An antibody Fv against the divalent-cation tolerance protein CutA

The starting design is an antibody Fv modelled against CutA from Bacillota. Structures and binding changes alike come from computation, and none has been measured in the lab.

Target: MKYCMIEVAFGIKKEANKAVDELLNKRLVASCQILESNSIWNWKQKREQSKEYIVLMKTQFYLQNKIYNVIKNIHSYECFEFAVFELSSCNEDYLNWIESETNK

Starting design: VH: QVQLQQSAAELARPGASVKMSCKASGYTFTDYAIHWIKQRPGQGLEWIGYIWPDNDESEYNQKFRDKTTLTADKSSSTAYMQLSSLTSEDSAVYYCARSELIREPFEYWGQGTLVTVSA VL: QAVVTQESALTTSPGETVTLTCRSSTGAVTDRRFANWVQEKPDHLFTGLIGGTSNRFPGVPARFSGSLIGDKAALTITGAQTEDEAIYFCALLYRKRLVFGGGTKLTVL

Modelled complex:
Amino acid sequence: MKYCMIEVAFGIKKEANKAVDELLNKRLVASCQILESNSIWNWKQKREQSKEYIVLMKTQFYLQNKIYNVIKNIHSYECFEFAVFELSSCNEDYLNWIESETNK
Amino acid sequence: QVQLQQSAAELARPGASVKMSCKASGYTFTDYAIHWIKQRPGQGLEWIGYIWPDNDESEYNQKFRDKTTLTADKSSSTAYMQLSSLTSEDSAVYYCARSELIREPFEYWGQGTLVTVSA
Amino acid sequence: QAVVTQESALTTSPGETVTLTCRSSTGAVTDRRFANWVQEKPDHLFTGLIGGTSNRFPGVPARFSGSLIGDKAALTITGAQTEDEAIYFCALLYRKRLVFGGGTKLTVL
């Protein structure tokens, strides 16, 4: 059984909140953390900056495609950040909790 | 019964500031973004920006970033746009419009506020 | 600095099908540009028609439909009516920012 953290960046807080609510209600994630960020990048040789909302999700690895589809239906970016980080280790109590909250 | 009632026309001198309002009714004000749009006589539309009233989250067209300030008052269900350092280029009709999702904006529009800048 | 381009004017007749298009300077218009269509009738009466490429807003007549055709977003009026004479604007979404096209004046003769 593999477990992961999934990271998604949203440009709009209401979209981040809607995604978290839907994913929890569908039992696709065990928990979410929403962090505010100052995202910084280059575009056409200009330094761009934007406030974004980083959602960190804890879930089972096999759920990632279902989670992606839920987020895609809510997210307003053409291309949005969706990164899956497999957990190489985690305390067993927490892994058991992830499985119990996401097992249908 | 969604309504966006905008404030009366403004007549201003160059260099002044004006602040117009968009009063929302018939829905939960904090659930929707308010967009602002400019239309000069005989010309098309320019998107100015939006504001989310629940947390004042906003985004601007870069052209208008130094010209405009978007605010909202939750207690009166009213969004505001302030134009600063007015020039003749700011003479236009300004609209507010509501969106639940930025990907599906502009369902309902206000009637517009005419701003005239003359020396 | 995206530029959104529409036909400046089109003419149709009652009962005909007419298609208006919306092009992006940045490349093909995909469903991730979330094309939006707005109708302007005389006296600055603006009404939203289509959002998210193809989603009709409540109360919009079924003769209005949105789609992607080739590299462009499209608004199709199936069975145009005389009251459809108006200016039609599209808007495309680029991350958190919207860009309007120049508008298409539709004449129904």

Numbering runs sequentially along each chain. Binder residues are labelled VH or VL, and unlabelled residues belong to the target.

VH covers the stretch around Ile12, with VH Trp52 and VH Ile102 against that side chain and VH Glu57 hydrogen bonded nearby. VH Arg103 and VL Arg32, Arg33 and Phe34 meet the segment from Lys72 to Glu78, while VL Arg95 and Lys96 reach the strands bearing Trp41 and Ser50 to Glu52. Each trial alters the template, meaning the best design so far.

Trial 1 combines VH Glu57Trp with VL Arg32Tyr, Phe34Gln and Arg95Leu, and is predicted to be very harmful to binding. No reliable pose emerges. The set removes hydrogen bonds, packing on Ser76 and a salt bridge to Glu52 all at once, so no single substitution can be blamed.

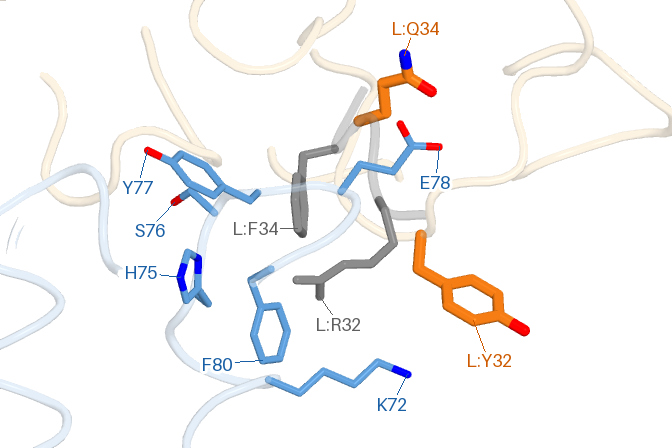
VL Arg32Tyr and Phe34Gln laid onto the template's pose near Lys72 and His75 to Glu78, with old side chains gray, new ones orange and target residues blue. Throughout, dashed lines are the polar contacts of just the one model drawn; only those that persist from model to model count as bonds in the text.

In trial 2, VH Ile102Ser confers essentially no change in predicted binding. Isoleucine in this CDR-H3 position packs against Ile12, whereas serine hydrogen bonds to Glu15. The polar contact may compensate for the lost hydrophobic one.

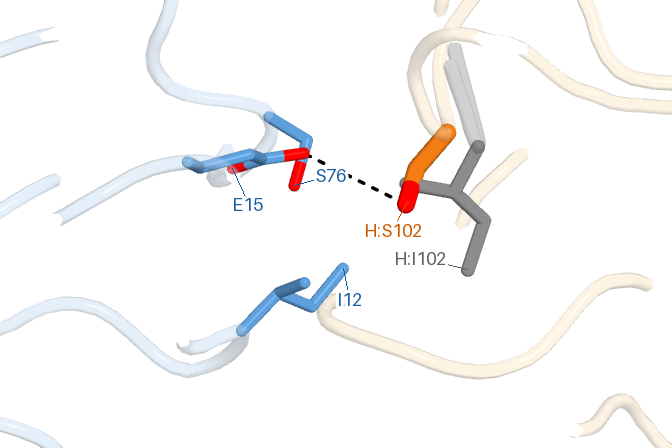
VH Ile102Ser with Ile12, Glu15 and Ser76.

With VH Ile102Val, in trial 3, the modelled complex is about as tight as the template's. Valine is one carbon smaller but still rests on Ile12, which probably explains the tolerance. VL Arg32 also gains packing on Lys72.

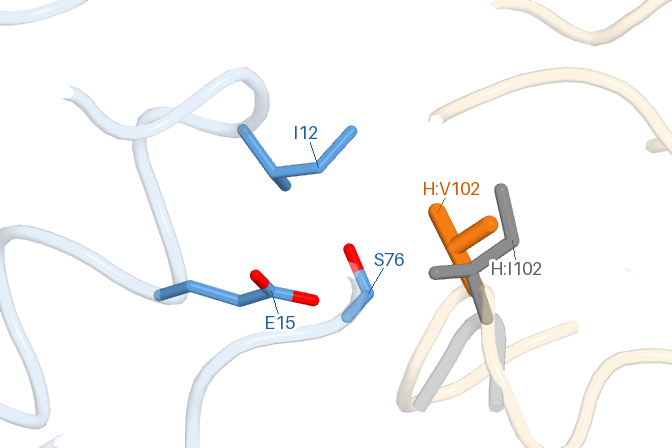
VH Ile102Val with Ile12, Glu15 and Ser76.

Trial 4 brings together VH Asp31Asn and Arg103Asn with VL Arg33His and Arg95Pro, and is computed to be highly detrimental. The Fv cannot be placed with confidence. In the template, VL Arg33 pairs with Glu78, VL Arg95 pairs with Glu52, and VH Arg103 bonds to the Asn73 backbone. Losing positive charge opposite the glutamates is a plausible cause, though not an isolated one.

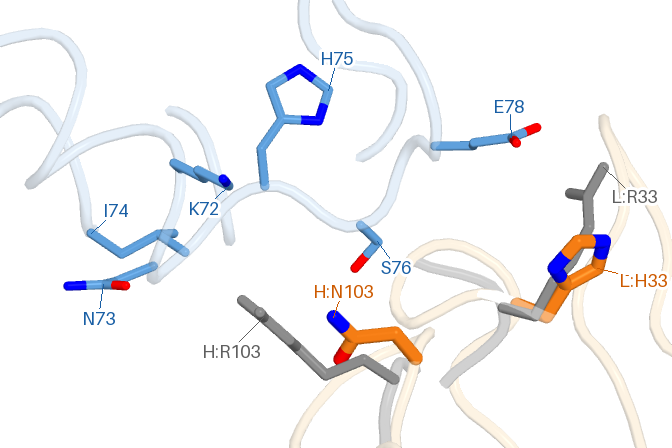
VH Arg103Asn and VL Arg33His laid onto the template's pose, with Lys72 to Ser76 and Glu78.

In trial 5, VL Arg95Tyr confers greatly diminished predicted binding and leaves the pose uncertain. This CDR-L3 arginine lies against Trp41 and Tyr77 while forming a salt bridge with Glu52. Tyrosine could pack on aromatic rings but has no positive charge, which suggests that the site needs both properties.

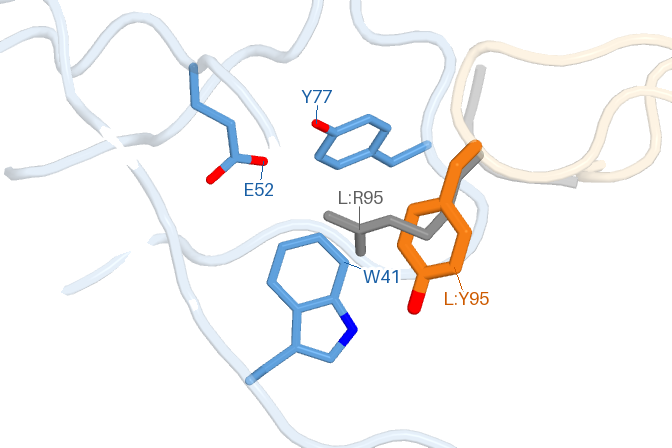
VL Arg95Tyr with Trp41, Glu52 and Tyr77.

The complex bearing VL Arg32Leu, in trial 6, is predicted to be far looser, with no dependable pose. From CDR-L1, the arginine packs on Glu78 and hydrogen bonds to the backbone of Lys72, His75 and Tyr77. Leucine is shorter and has no side-chain donors, so it presumably leaves those backbone groups unsatisfied.

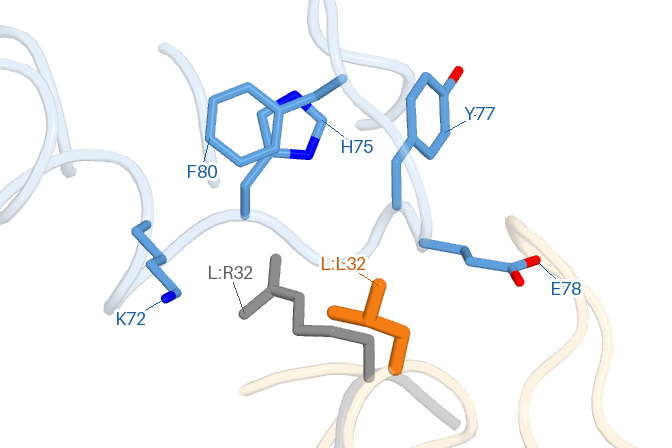
VL Arg32Leu with Lys72, His75, Tyr77 and Glu78.

Trial 7, VH Arg103Gln, is inconsequential for predicted binding. Glutamine exchanges the hydrogen bond to the Asn73 backbone for one to the Ile74 backbone and packs on Ser76. On this template, a neutral donor seems to serve as well as a charged one.

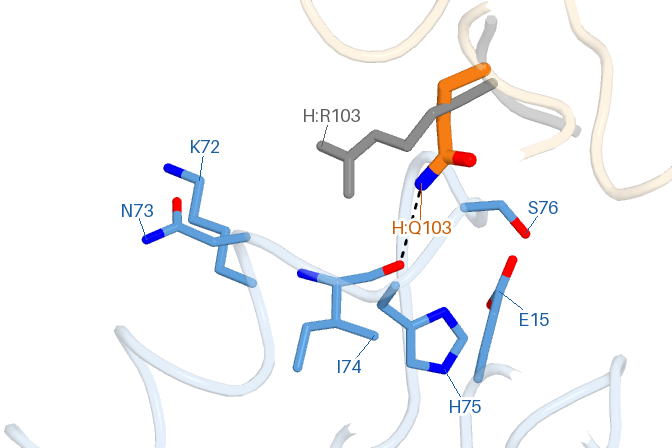
VH Arg103Gln with Glu15 and Lys72 to Ser76.

In trial 8, VH Asn55Arg and Ile102Asn with VL Phe34Leu and Lys96Arg confer much weaker computed binding, and no convincing pose remains. Among the template contacts at stake are those of VL Lys96, which hydrogen bonds to Ser50 and the backbone of Gly11 and Lys51. A bulkier arginine may fit poorly there, and VH Arg55 could repel nearby Lys13, but these effects cannot be separated.

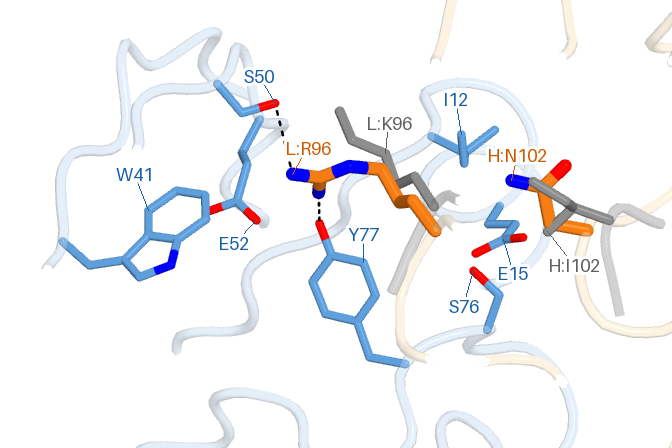
VL Lys96Arg and VH Ile102Asn with Ile12, Glu15, Ser50, Glu52 and Tyr77.

With VH Glu57Leu, in trial 9, the complex is expected to be much looser, and its arrangement is unresolved. The CDR-H2 glutamate hydrogen bonds to Tyr53 and the Lys13 backbone, which leucine's hydrocarbon side chain cannot do.

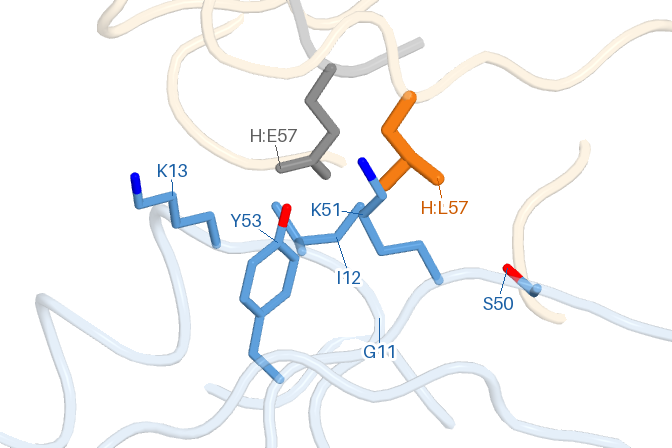
VH Glu57Leu with Ile12, Lys13 and Tyr53.

Trial 10, VH Glu57Gly, is predicted to be severely harmful, again without a trustworthy pose. Glycine removes the same bonds and adds no bulk, so the missing carboxylate is a likelier explanation than crowding for both results.

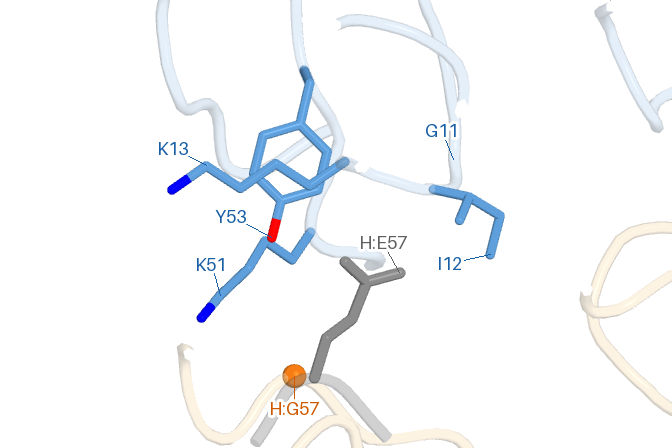
VH Glu57Gly with Ile12, Lys13 and Tyr53.

In trial 11, VH Arg103His confers no appreciable change in modelled binding. Like glutamine, histidine leaves Asn73, bonds to the Ile74 backbone and packs on Ser76. Elsewhere, VH Glu100 gains a salt bridge with Lys18 while VL Lys96 loses its bonds to Ser50 and Lys51, changes that may offset each other.

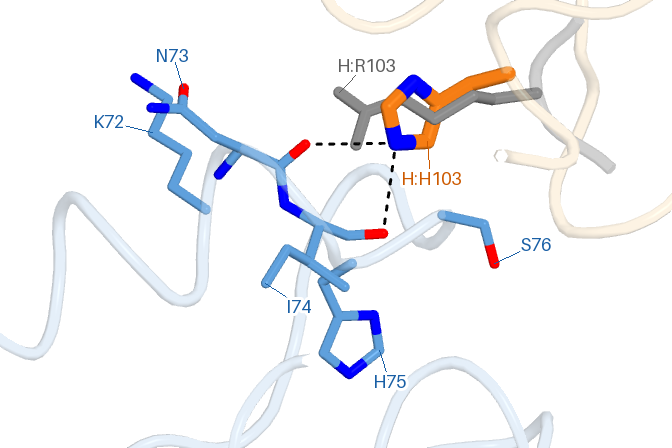
VH Arg103His with Lys72 to Ser76.

The complex bearing VH Ile102Met, in trial 12, is predicted to be tighter, and this design becomes the template. Methionine keeps the packing on Ile12. Neighbouring VH Arg103 gains hydrogen bonds to the backbone of Lys72 and His75, although VH Glu57 loses its bond to Tyr53. Since serine and valine make little difference here, the longer, flexible side chain may help by letting CDR-H3 settle against the target.

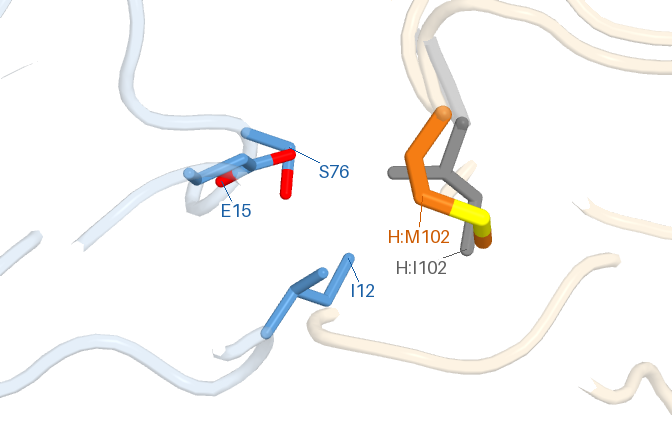
VH Ile102Met with Ile12, Glu15 and Ser76.

Trial 13, VL Thr30Ser, has little consequence for predicted binding. Both residues only graze Glu78, so the missing methyl group probably contributes little.

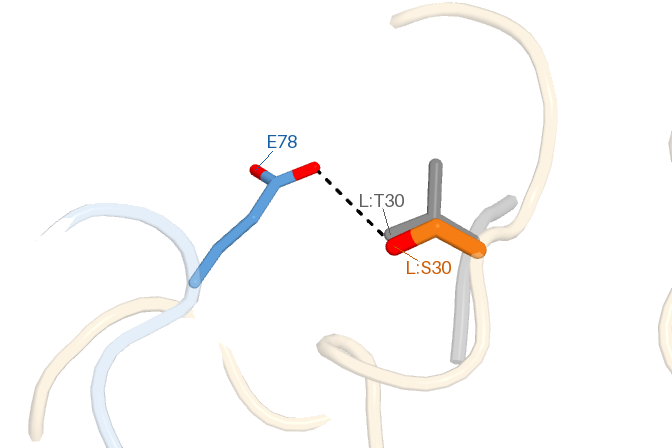
VL Thr30Ser with Glu78.

In trial 14, VH Glu57Gly, now on the template carrying VH Met102, confers diminished predicted binding. The bond to the Lys13 backbone disappears, and glycine makes no lasting contact. The salt bridge from VH Asp54 to Lys14 and the packing of VL Arg95 on Trp41 also go. The penalty is milder than in trial 10, perhaps because CDR-H3 now holds the pose better.

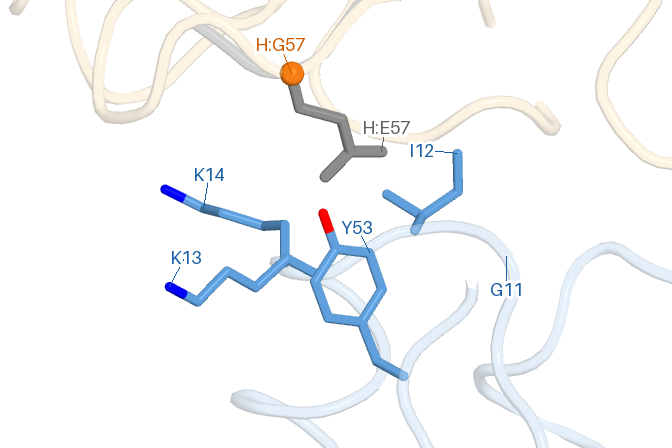
VH Glu57Gly with Ile12, Lys13, Lys14 and Tyr53.

With VH Leu101Trp, in trial 15, the modelled complex is tighter, and the substitution is carried forward. Leucine only brushes Lys18, whereas tryptophan lies against helix residues Lys14, Glu15 and Lys18. Its broad ring probably suits the hydrocarbon portions of these long, charged side chains. The backbones of VH Asp31 and Glu100 now bond to Lys14, which loses its salt bridge with VH Asp54, and VH Glu57 regains Tyr53.

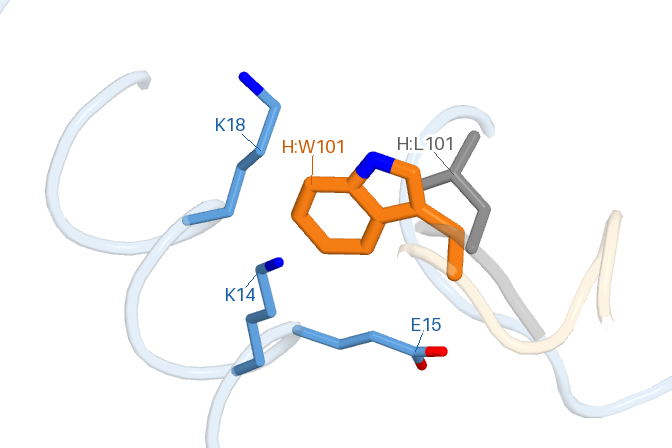
VH Leu101Trp with Lys14, Glu15 and Lys18.

Trial 16 joins VH Asp31Tyr and Arg103Tyr with VL Arg33Lys and Lys96Gln, and is predicted to be very damaging. No credible pose is found. Tyrosine is unlikely to reproduce the bonds from VH Arg103 to the backbone of Lys72, Asn73 and His75, and glutamine lacks the reach and charge of VL Lys96. Either could contribute, as could the other substitutions.

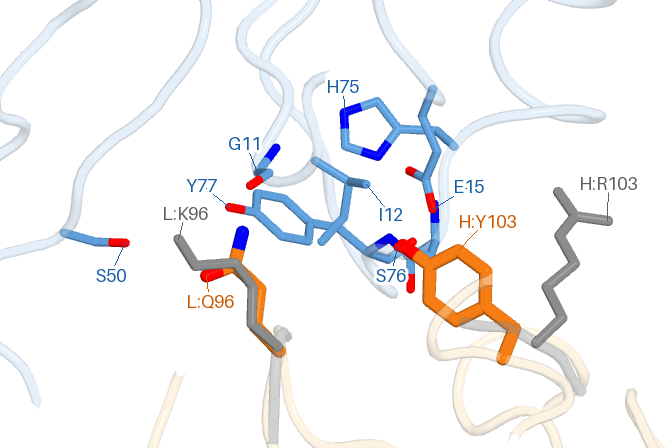
VH Arg103Tyr and VL Lys96Gln laid onto the template's pose, with Gly11, Ile12, Ser50 and His75 to Tyr77.

In trial 17, VH Arg103Ala with VL Thr30Gln, Leu93Ile and Lys96Tyr confers sharply diminished computed binding and an indeterminate pose. Alanine cannot make the arginine's hydrogen bonds, tyrosine may crowd the lysine's site beside Gly11, and isoleucine reshapes a side chain that packs on Ser76. Their individual effects remain unknown.

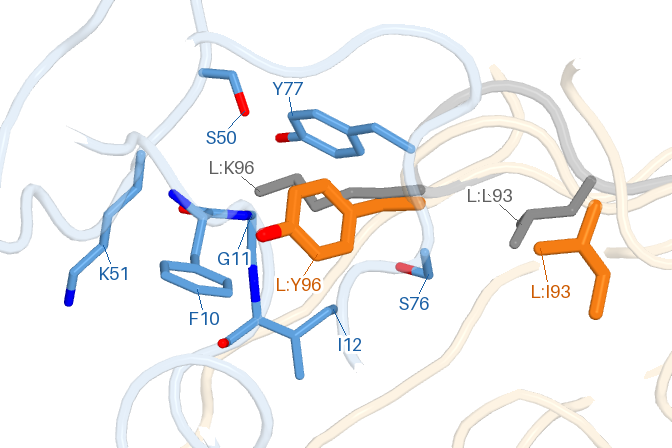
VL Lys96Tyr and Leu93Ile laid onto the template's pose, with Gly11, Ser50, Lys51 and Ser76.

The complex bearing VH Trp52Phe and Glu107Asp with VL Asp31Glu and Arg33Lys, in trial 18, is predicted to be tighter, and all four are kept. VH Phe52 stays on Ile12 but no longer packs on Lys14. VL Lys33 preserves the salt bridge with Glu78 and adds packing there, while VH Arg103 gains packing on Ser76. Neither acidic position makes steady target contact before or after. The gain cannot be assigned to any one substitution.

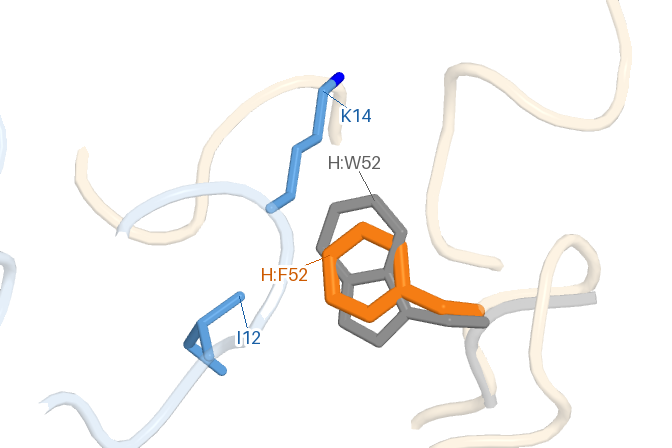
VH Trp52Phe with Ile12 and Lys14.

The best design overall therefore carries VH Trp52Phe, Leu101Trp, Ile102Met and Glu107Asp with VL Asp31Glu and Arg33Lys. It has a confidently modelled interface and is predicted to bind far better than the starting design.

Final design: VH: QVQLQQSAAELARPGASVKMSCKASGYTFTDYAIHWIKQRPGQGLEWIGYIFPDNDESEYNQKFRDKTTLTADKSSSTAYMQLSSLTSEDSAVYYCARSEWMREPFDYWGQGTLVTVSA VL: QAVVTQESALTTSPGETVTLTCRSSTGAVTERKFANWVQEKPDHLFTGLIGGTSNRFPGVPARFSGSLIGDKAALTITGAQTEDEAIYFCALLYRKRLVFGGGTKLTVL

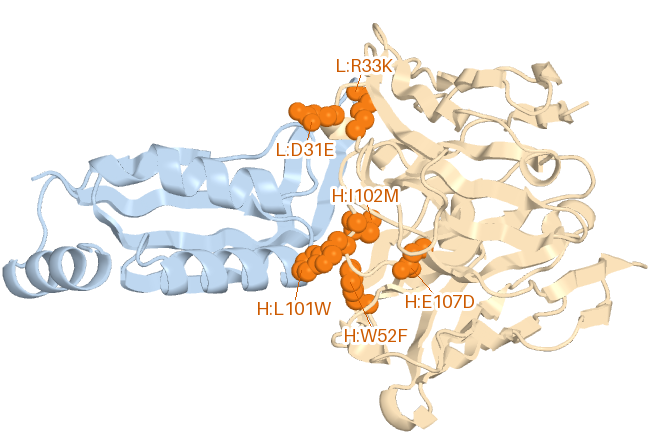
The whole final complex, with the target pale blue, the binder pale orange and side chains that differ from the start as orange spheres.

For this target, the predictions favor a polar core extended by packing. The clearest needs are arginine at VL 32 for the backbone between Lys72 and Tyr77, arginine at VL 95 for Trp41, Tyr77 and Glu52, and glutamate at VH 57 for the Lys13 backbone. Tryptophan at VH 101 suits the helix bearing Lys14 and Lys18, and methionine at VH 102 is preferred beside Ile12. VH 103 appears to want a hydrogen bond donor, with arginine retained.

The best design also keeps an aromatic ring at VH 52, a positive charge at VL 33 opposite Glu78, Phe34 and Leu93 of VL against Ser76, and lysine at VL 96, though none is tested alone. The predictions chiefly warn against replacing the charged residues at VL 32, VL 95 and VH 57 with side chains that cannot make their polar contacts, and against changing several well-connected positions at once without preserving their chemistry.